Fitting an antibody to a charged and aromatic site on a DUF771 protein

A surface that mixes opposite charges with aromatic rings poses a chemical problem: a binder must cover the rings without burying any charge that lacks a partner. This largely helical site, on a DUF771 domain-containing protein from Limosilactobacillus, was approached with an antibody Fv. Every structure and every verdict on binding here was predicted from a model, and none was measured.

Target: MSKVSLSNLEISIPDNLVVIPKTELDRLWNDELVGRMWGITDVAKRLGVSDKWVRNEILYNPRFKLEIENLKLQGVVIKGPGTSPWRFQASKFGPWLDNHIQNFKWS

Starting design: VH: QVQLQESGPGLVKPSETLSLTCAVSGHSIDYRYEWGWIRQPPGRGLEWIGSINLDGIIITNPSLKSRATISVDTSKNQFSLKLNSVTAADTAVYYCARWGNIFRKDAYWGQGTLVTVSS VL: DIQLTQSPSFLSASVGDRVTIICRASQGISRYLAWYQQKPGKAPKLLIYAADRLQSGVPSRFSGSGSGTEFTLTISSLQPEDFATYYCQQLYSDRYTFGQGTKVEIK

The two are predicted to dock like this:
């Protein structure tokens, strides 16, 4: 990292702003996901696709069958019998999505 | 082999409820497929009415959502359409259908049943 | 809602002609498009699913292409039994929509 130092410089922080370390900002953002459960619509919004795309390209796609079943065993993905809604642990499923972005068929 | 057959009254009076049933044979109604209703006014194009998606959730066309109700009777292997407060504009051939998902190439349509809305 | 617009709405062609029908979507629908053929008094018959995959029992003179917002149905050599109305359908949204149809008549 490079920096420029100027002697006797003061920077005023407006009352509606705070200065925090980037690591603390990252921690606060990660805490937004901890304990949060997503539905399919939340996943679809995160990916910029339709709920149907999520069902077809991820949840019922044979390519990901083993991985989805493993996520179910871990409690990261939850699907009850019948018409039960899909549920996802945001803090764990989010990173899984990020790691598989290049594996999805976007077109 | 899978077969879908529409049944119901062919003539319905204005302001009454149109009621149709789709009897499914050759396979059980399940959510590996999507099941729905489409209509076609005489000499016109196709309009989706509503369907049951892969998770069993019922979704209806917003232009009809307050009037259209879809239901499933798995014990009879049938699904149904009710359309309230009909007018002459609801005169159409009504089809029931089953769609596969993107990985299943099956699409089955019933033969269609004409419903006329007239006094 | 996702609007589908077919071009042309009507065409006149001779047996043996190459016929091209275009379907344009108001937003991206990936490859979630189907093509149907409908003859008078009959239910629509599926020709193409997933934009470019030929349904079983459909002659190989039919083909589909495209993704995203623009899709094409091609009949390489028109036969007498191909005079019909053709519809595209998007399956990307849970709220399905159809194109307005393209009527293909004998010249």
């Amino acid at each position: 990292m490079s920096k420029v130092s100027l002697s006797n410089l003061e920077i005023s922080i407006p009352d509606n702003l705070v200065v925090i370390p980037k690591t603390e900002l990252d921690r606060l953002w990660n805490d937004e996901l901890v304990g949060r459960m997503w539905g399919i619509t939340d996943v679809a919004k995160r990916l910029g696709v339709s709920d149907k795309w999520v069902r077809n390209e991820i949840l019922y796609n044979p390519r990901f069958k083993l991985e989805i079943e493993n996520l179910k065993l871990q409690g990261v993905v939850i699907k009850g019998p019948g018409t039960s809604p899909w549920r996802f642990q945001a803090s764990k499923f989010g990173p899984w999505l990020d790691n598989h972005i290049q594996n999805f068929k976007w077109s | 082999q899978v077969q879908l057959q529409e049944s119901g009254p062919g003539l319905v009076k204005p302001s009454e409820t149109l009621s149709l049933t789709c009897a499914v044979s050759g396979h059980s109604i399940d959510y590996r497929y999507e099941w729905g209703w489409i209509r076609q006014p005489p000499g016109r194009g196709l309009e989706w009415i509503g369907s049951i998606n892969l998770d069993g959730i019922i979704i209806t066309n917003p232009s009809l959502k307050s009037r259209a109700t879809i239901s499933v009777d798995t014990s009879k292997n049938q699904f149904s359409l009710k359309l309230n407060s009909v007018t002459a504009a609801d005169t159409a051939v009504y089809y029931c259908a089953r769609w596969g998902n993107i990985f299943r190439k099956d699409a089955y349509w019933g033969q269609g049943t004409l419903v006329t809305v007239s006094s | 809602d996702i609007q589908l617009t077919q071009s042309p709405s009507f065409l006149s062609a001779s047996v043996g002609d190459r016929v091209t029908i275009i379907c344009r979507a108001s937003q991206g629908i990936s490859r979630y498009l189907a093509w149907y053929q409908q003859k008078p008094g009959k239910a629509p018959k599926l020709l193409i699913y997933a934009a470019d995959r030929l349904q079983s029992g459909v002659p190989s003179r039919f083909s589909g292409s495209g993704s995203g917002t623009e899709f094409t149905l091609t009949i390489s050599s028109l036969q007498p039994e191909d005079f019909a109305t053709y519809y595209c359908q998007q399956l990307y949204s849970d709220r399905y929509t159809f194109g307005q149809g393209t009527k293909v008549e004998i010249k």

Numbering runs sequentially along each chain. HC and LC mark the antibody's heavy and light chains, and unmarked residues belong to the target. Each step was made from, and compared with, the best design so far.

Step 1 put arginine in place of HC Phe103 (CDR-H3), which lay against Asn56 and Asn61, and phenylalanine in place of LC Leu91 (CDR-L3), whose backbone hydrogen-bonded to Lys52. Predicted affinity was higher, and both were kept. HC Arg103 hydrogen-bonded to the backbone of Asn56 and Tyr60 and rested on Asn61 and Pro62, while LC Phe91 only grazed Lys52. Arginine's donors probably suited the free carbonyls at this helix end, although neither replacement was tested alone.

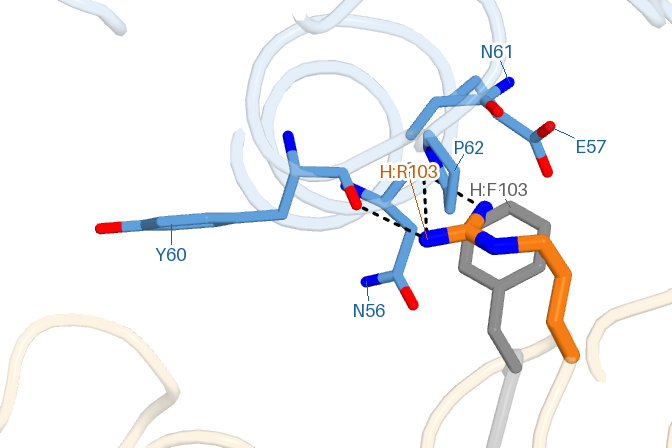
Arginine in place of HC Phe103 near Asn56, Tyr60 and Pro62, with the old side chain gray, the new one orange and the target blue. Throughout, dashed lines are the polar contacts of just the one model drawn; only those that persist from model to model count as bonds in the text.

Step 2, in CDR-H2, tried glutamine in place of HC Leu54, which packed against Tyr60, and isoleucine in place of HC Gly56, which brushed Thr83. The variant was much less likely to bind, by the model, and was dropped. It had no reliable pose, so no contacts could explain why.

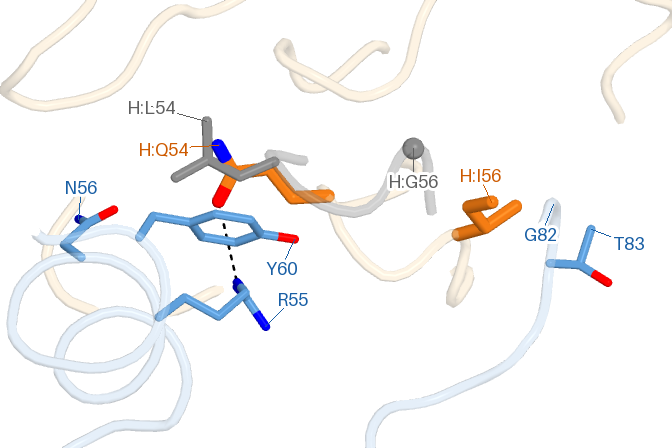
Glutamine in place of HC Leu54 and isoleucine in place of HC Gly56, near Tyr60 and Thr83.

Step 3 returned to those neighbors of Tyr60 and Thr83, with tryptophan in place of HC Leu54 and leucine in place of HC Gly56. The pair was computed to be unfavorable and was discarded. The tryptophan spread over Arg55, Asn56 and Tyr60, the leucine skimmed Gly82 and Thr83, and LC Tyr32 gained packing against Lys52. The added contacts did not account for the result.

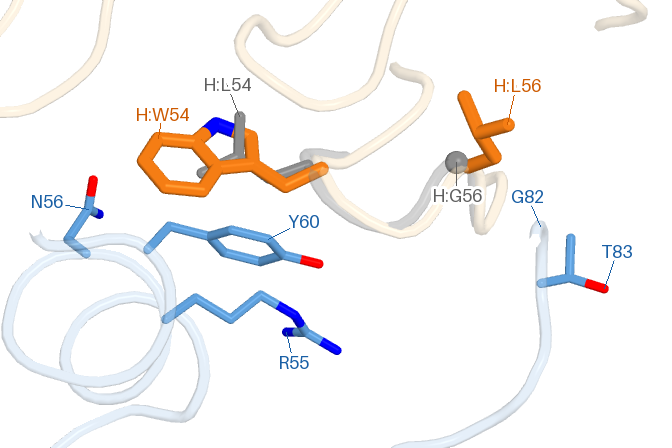
Tryptophan in place of HC Leu54 and leucine in place of HC Gly56, near Arg55, Tyr60 and Thr83.

Step 4 combined glutamine in place of HC Leu54, beside Tyr60, with leucine in place of LC Tyr96 (CDR-L3), which hydrogen-bonded to and lay against Lys52. It also put serine in place of both HC Ala107 (CDR-H3) and LC Asp52 (CDR-L2), neither in steady contact. The set was predicted to stabilize the complex and was carried forward. HC Gln54 hydrogen-bonded to Asn56, LC Leu96 hardly reached Lys52, and the LC Phe91 backbone gained a hydrogen bond to that lysine. The new bonds may have helped, but credit could not be divided.

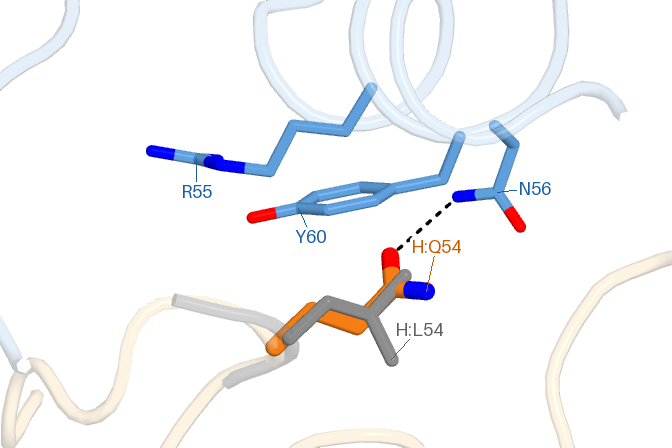
Glutamine in place of HC Leu54, near Arg55, Asn56 and Tyr60.

Step 5, in CDR-L1, placed glutamate in place of LC Ser30, which grazed Trp53, Trp106 and Ser107, and isoleucine in place of LC Tyr32, which covered Trp53, Asn56 and Glu57 and hydrogen-bonded to Glu57. Predicted affinity was far lower, and both were dropped. No dependable pose emerged. Isoleucine offers neither a flat ring nor a hydroxyl, a plausible cause.

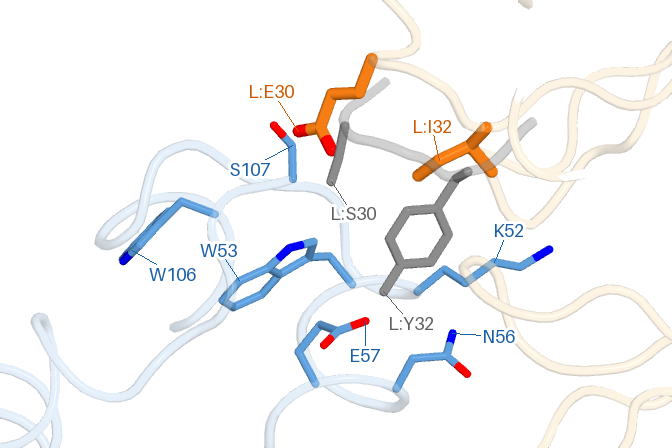
Isoleucine in place of LC Tyr32 and glutamate in place of LC Ser30, near Trp53, Glu57 and Trp106.

Step 6 used isoleucine in place of HC Gly56, which brushed Thr83, with aspartate in place of HC Arg32 (CDR-H1) and glutamate in place of HC Asp106 (CDR-H3), both without steady contacts. This design was more likely to bind, by the model, and became the best design so far. HC Ile56 settled against Gly82 and Thr83, though HC Gln54 lost its bond to Asn56 and HC Asp55 its packing on Arg55. Covering that loop may have helped, as may the more negative charge. Both replacements from step 2 were now present, so their effect apparently depended on context.

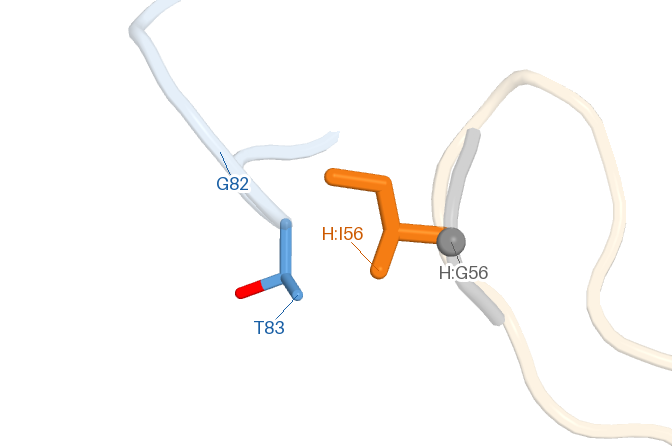
Isoleucine in place of HC Gly56, near Gly82 and Thr83.

Step 7 tried arginine in place of HC Asp55 (CDR-H2), which formed a salt bridge with Arg55 and hydrogen bonds to Tyr60 and Trp86. With it came glutamate in place of LC Tyr92 (CDR-L3), which lay over Val49, Ser50 and Trp53 and hydrogen-bonded to Ser50. The pair was computed to be highly unfavorable and was rejected. The model could not place it reliably; facing Arg55 with another positive charge and removing an aromatic cover could each have hurt.

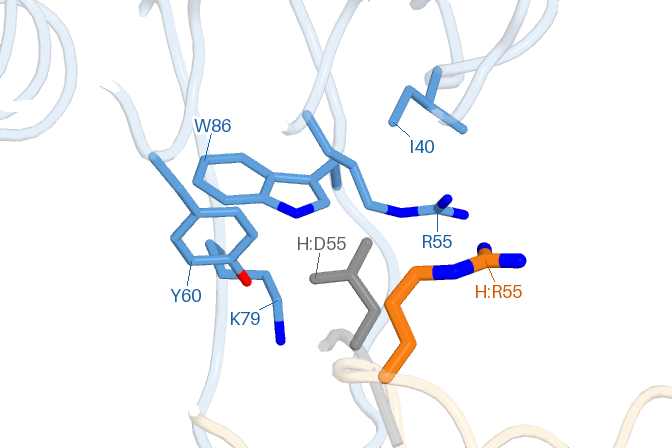
Arginine in place of HC Asp55, overlaid on the earlier pose near Arg55, Tyr60 and Trp86.

Step 8 put aspartate in place of HC Arg103, the donor to the Asn56 and Tyr60 backbone, and asparagine in place of LC Arg31 (CDR-L1), which paired with Glu57 and lay against the like-charged Lys105. Predicted affinity fell, and neither was kept. The aspartate only brushed Asn61 and Lys105, and the asparagine Ser107. Backbone hydrogen bonds from HC Ile102 to Asn56 and LC Ser93 to Lys52 also vanished. Short side chains probably could not replace the arginines' reach and bonding.

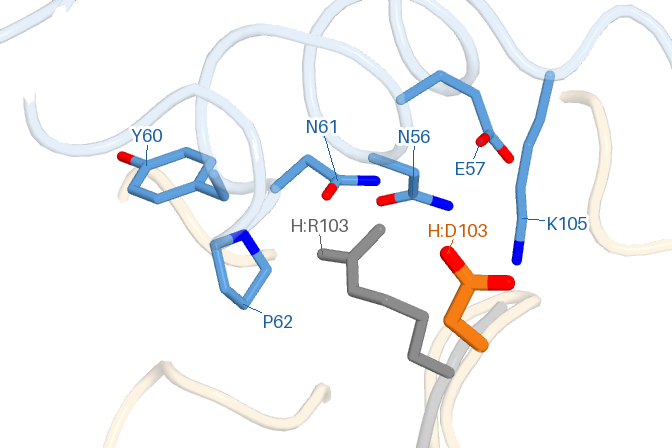
Aspartate in place of HC Arg103, near Asn56, Tyr60, Asn61 and Lys105.

Step 9 introduced isoleucine in place of HC Asn101 (CDR-H3), which grazed Asn56, and leucine in place of LC Tyr32, the ring over Trp53, Asn56 and Glu57. These were predicted to destabilize the complex severely and were discarded. The pose was uncertain, but losing the tyrosine was again a suspect.

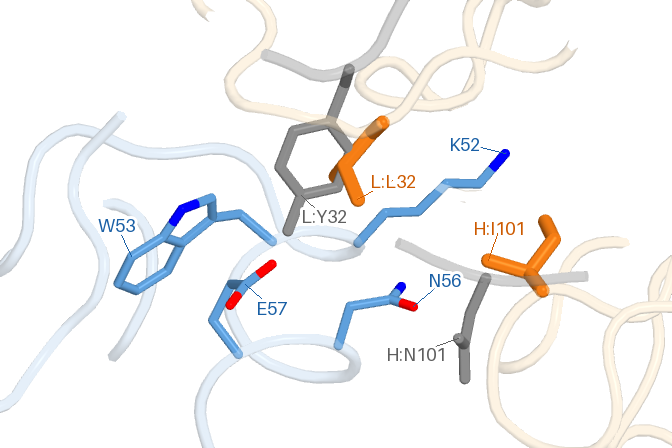
Leucine in place of LC Tyr32 and isoleucine in place of HC Asn101, near Trp53, Asn56 and Glu57.

Step 10 paired leucine in place of that same LC Tyr32 with histidine in place of LC Arg53 (CDR-L2), which sat near the like charge of Lys105. Predicted affinity was much lower, and the pair was dropped. The histidine made no steady contact, and the leucine held only Trp53. HC Ile102 and HC Arg103 lost their hydrogen bonds to Asn56, and LC Ser93 its bond to Lys52, suggesting that the tyrosine helped seat the neighboring loops.

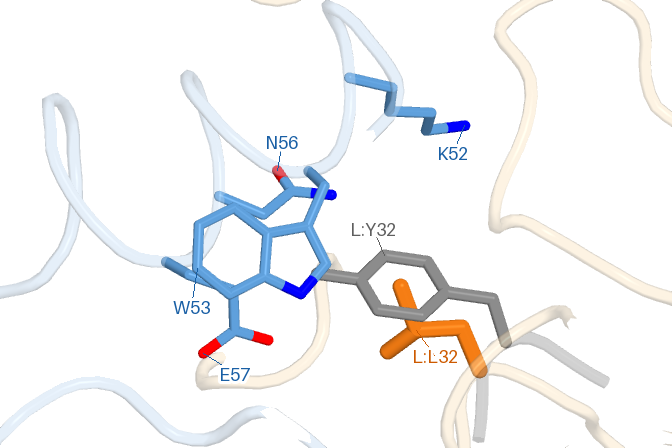
Leucine in place of LC Tyr32, near Trp53, Asn56 and Glu57.

Step 11 put alanine in place of HC Asp55 and glycine in place of LC Arg31, the partners of Arg55 and Glu57. It added phenylalanine in place of HC Asn53 (CDR-H2) and tyrosine in place of LC Phe91, which skimmed Arg55 and Lys52 respectively. By the model, this variant was far less likely to bind, and it was set aside. It had no trustworthy pose, perhaps because two salt bridges were gone.

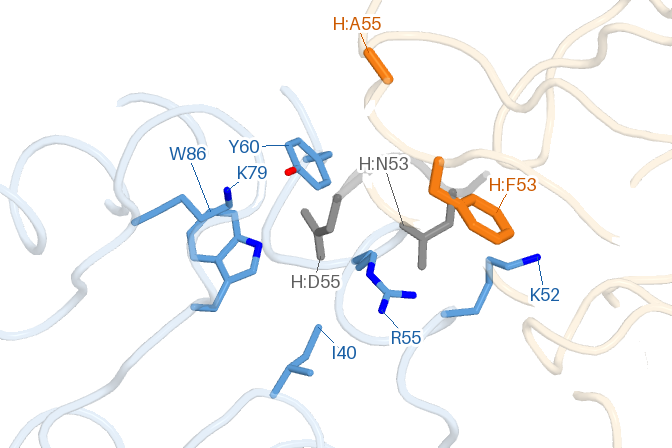
Alanine in place of HC Asp55 and phenylalanine in place of HC Asn53, overlaid on the earlier pose near Arg55, Tyr60 and Trp86.

Step 12 tried serine in place of HC Glu34 (CDR-H1), which formed a salt bridge with Lys52, and tyrosine in place of HC Asn53, at the edge of Arg55. The combination was computed to be very unfavorable and was dropped. With no reliable pose, an unpaired lysine and crowding by the ring were both possible explanations.

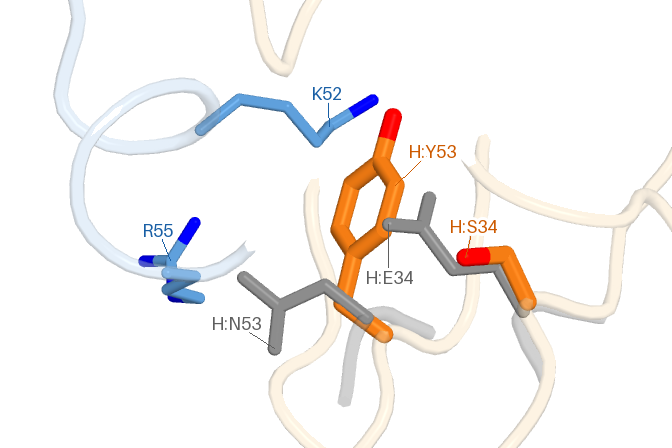
Serine in place of HC Glu34 and tyrosine in place of HC Asn53, overlaid on the earlier pose near Lys52 and Arg55.

Step 13 put glutamine in place of both HC Asn53, beside Arg55, and LC Arg31, paired with Glu57, plus threonine in place of HC Arg103, bonded to the target backbone. Predicted affinity dropped sharply, and none was kept. The pose was unresolved. As in step 8, both arginines were missing, which may have mattered most.

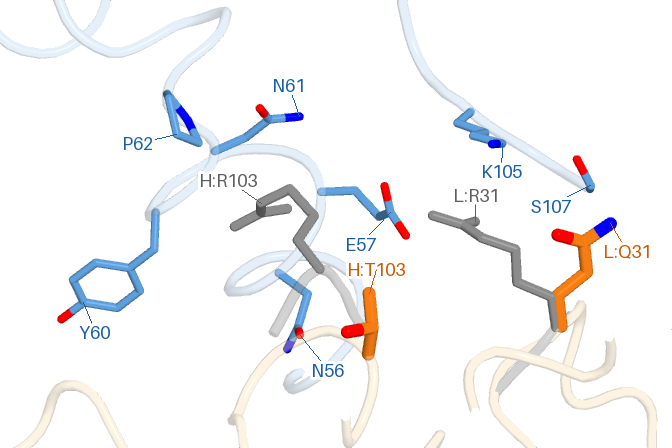
Threonine in place of HC Arg103 and glutamine in place of LC Arg31, overlaid on the earlier pose near Asn56, Glu57 and Tyr60.

Step 14 used valine in place of HC Ile56, which rested on Gly82 and Thr83, and phenylalanine in place of HC Ile102 (CDR-H3), which gripped Asn56. Threonine in place of LC Arg31 and aspartate in place of LC Tyr32 changed the partners of Glu57. The set was predicted to destabilize the complex greatly and was rejected. No firm pose resulted; Glu57 would probably have faced a like charge where it once had donors.

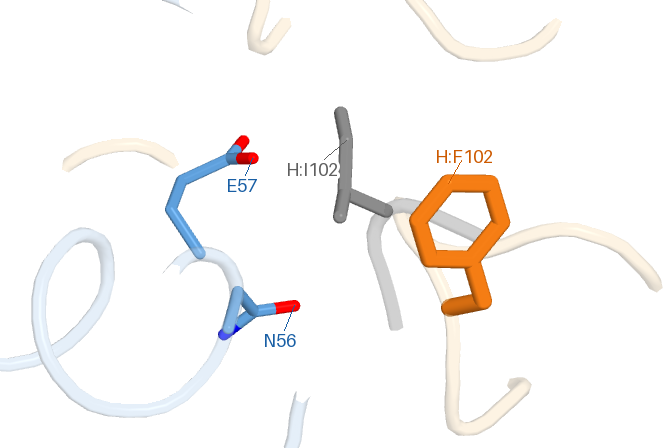
Phenylalanine in place of HC Ile102, overlaid on the earlier pose near Asn56 and Glu57.

Step 15 tried valine in place of HC Arg103 and serine in place of LC Tyr32, both contacts of Asn56. Alongside came tyrosine in place of HC Asn53, near Arg55, and arginine in place of LC Ser93 (CDR-L3), whose backbone bonded to Lys52. The model judged binding much less likely, and all were discarded. The pose was unreliable, though shrinking both contacts of Asn56 was a plausible cost.

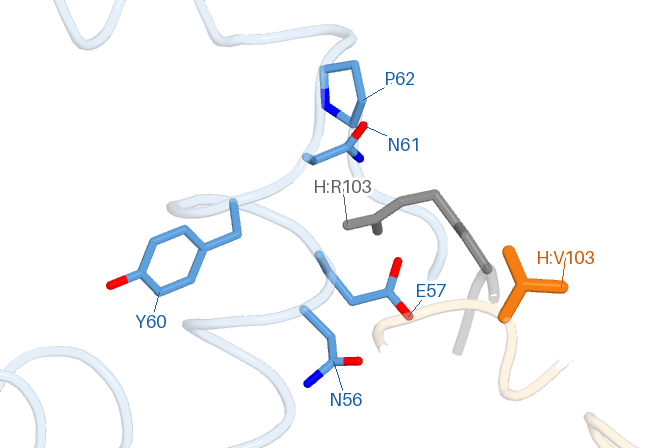
Valine in place of HC Arg103, overlaid on the earlier pose near Asn56, Tyr60 and Pro62.

Step 16 put tyrosine in place of both HC Glu34 and LC Arg31, the salt-bridge partners of Lys52 and Glu57. This was computed to be strongly unfavorable and was not retained. No convincing pose was found, and neutral rings presumably could not stand in for complementary charges.

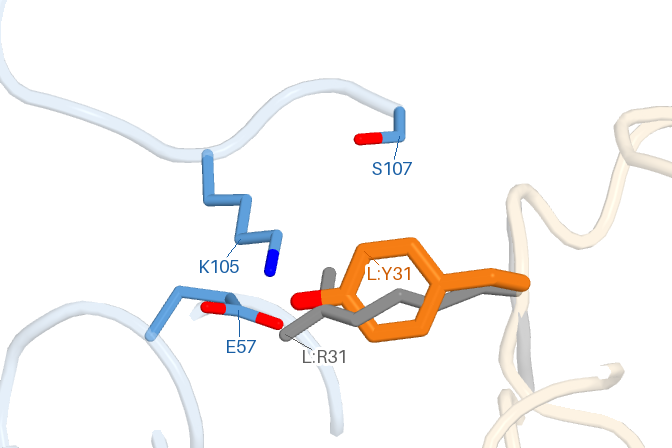
Tyrosine in place of LC Arg31, overlaid on the earlier pose near Glu57 and Lys105.

Step 17 tried leucine in place of LC Phe91, which grazed Lys52, and alanine in place of LC Asp94 (CDR-L3), which paired with Arg55 while sitting near Asp51. Predicted affinity was far lower, and both were dropped. The pose was uncertain. Since the starting design had accommodated that leucine, the lost salt bridge seemed the likelier cause.

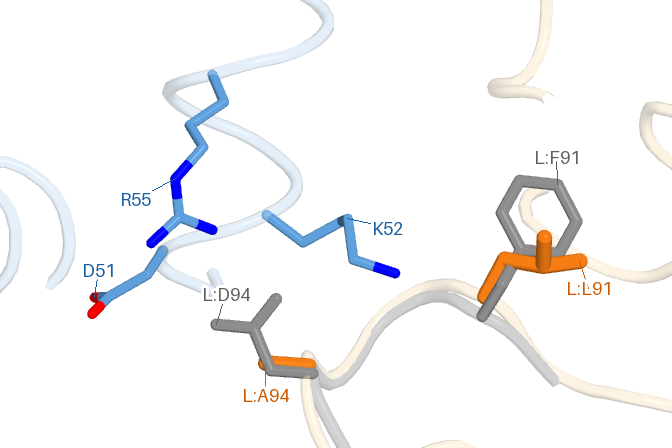
Alanine in place of LC Asp94 and leucine in place of LC Phe91, overlaid on the earlier pose near Asp51, Lys52 and Arg55.

The best design overall came from step 6 and carried the replacements of steps 1, 4 and 6. Its predicted affinity was far higher than at the start, and its interface was modeled with confidence.

Final design: VH: QVQLQESGPGLVKPSETLSLTCAVSGHSIDYDYEWGWIRQPPGRGLEWIGSINQDIIIITNPSLKSRATISVDTSKNQFSLKLNSVTAADTAVYYCARWGNIRRKESYWGQGTLVTVSS VL: DIQLTQSPSFLSASVGDRVTIICRASQGISRYLAWYQQKPGKAPKLLIYAASRLQSGVPSRFSGSGSGTEFTLTISSLQPEDFATYYCQQFYSDRLTFGQGTKVEIK

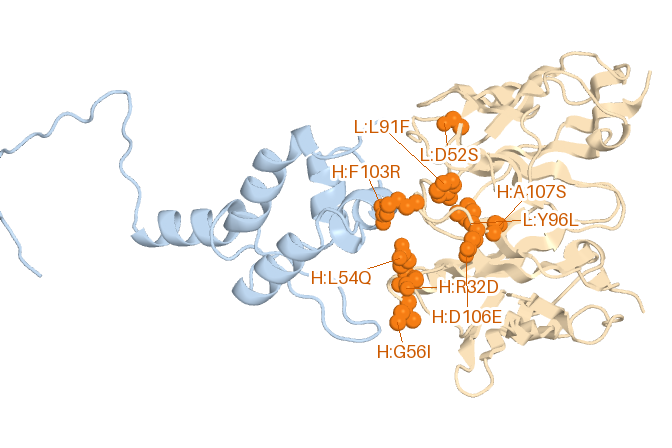
The whole final complex, with the target pale blue, the binder pale orange and side chains that differ from the start as orange spheres.

The predictions favored giving the target's charges opposite partners: HC Glu34 for Lys52, HC Asp55 and LC Asp94 for Arg55, and LC Arg31 for Glu57. They favored tyrosines at LC 32 and LC 92, covering Trp53 while hydrogen-bonding to Glu57 and Ser50. At HC 103 they preferred a long donor for the backbone of Asn56 and Tyr60, with isoleucines at HC 102 against Asn56 and HC 56 against Gly82 and Thr83. HC 54 accepted leucine or glutamine beside Tyr60.

Because replacements always came in groups, these preferences remained inferences. The predictions argued against neutralizing or reversing the paired charges, replacing either tyrosine or shortening HC Arg103, and no variant with a larger residue at HC 53 was favored.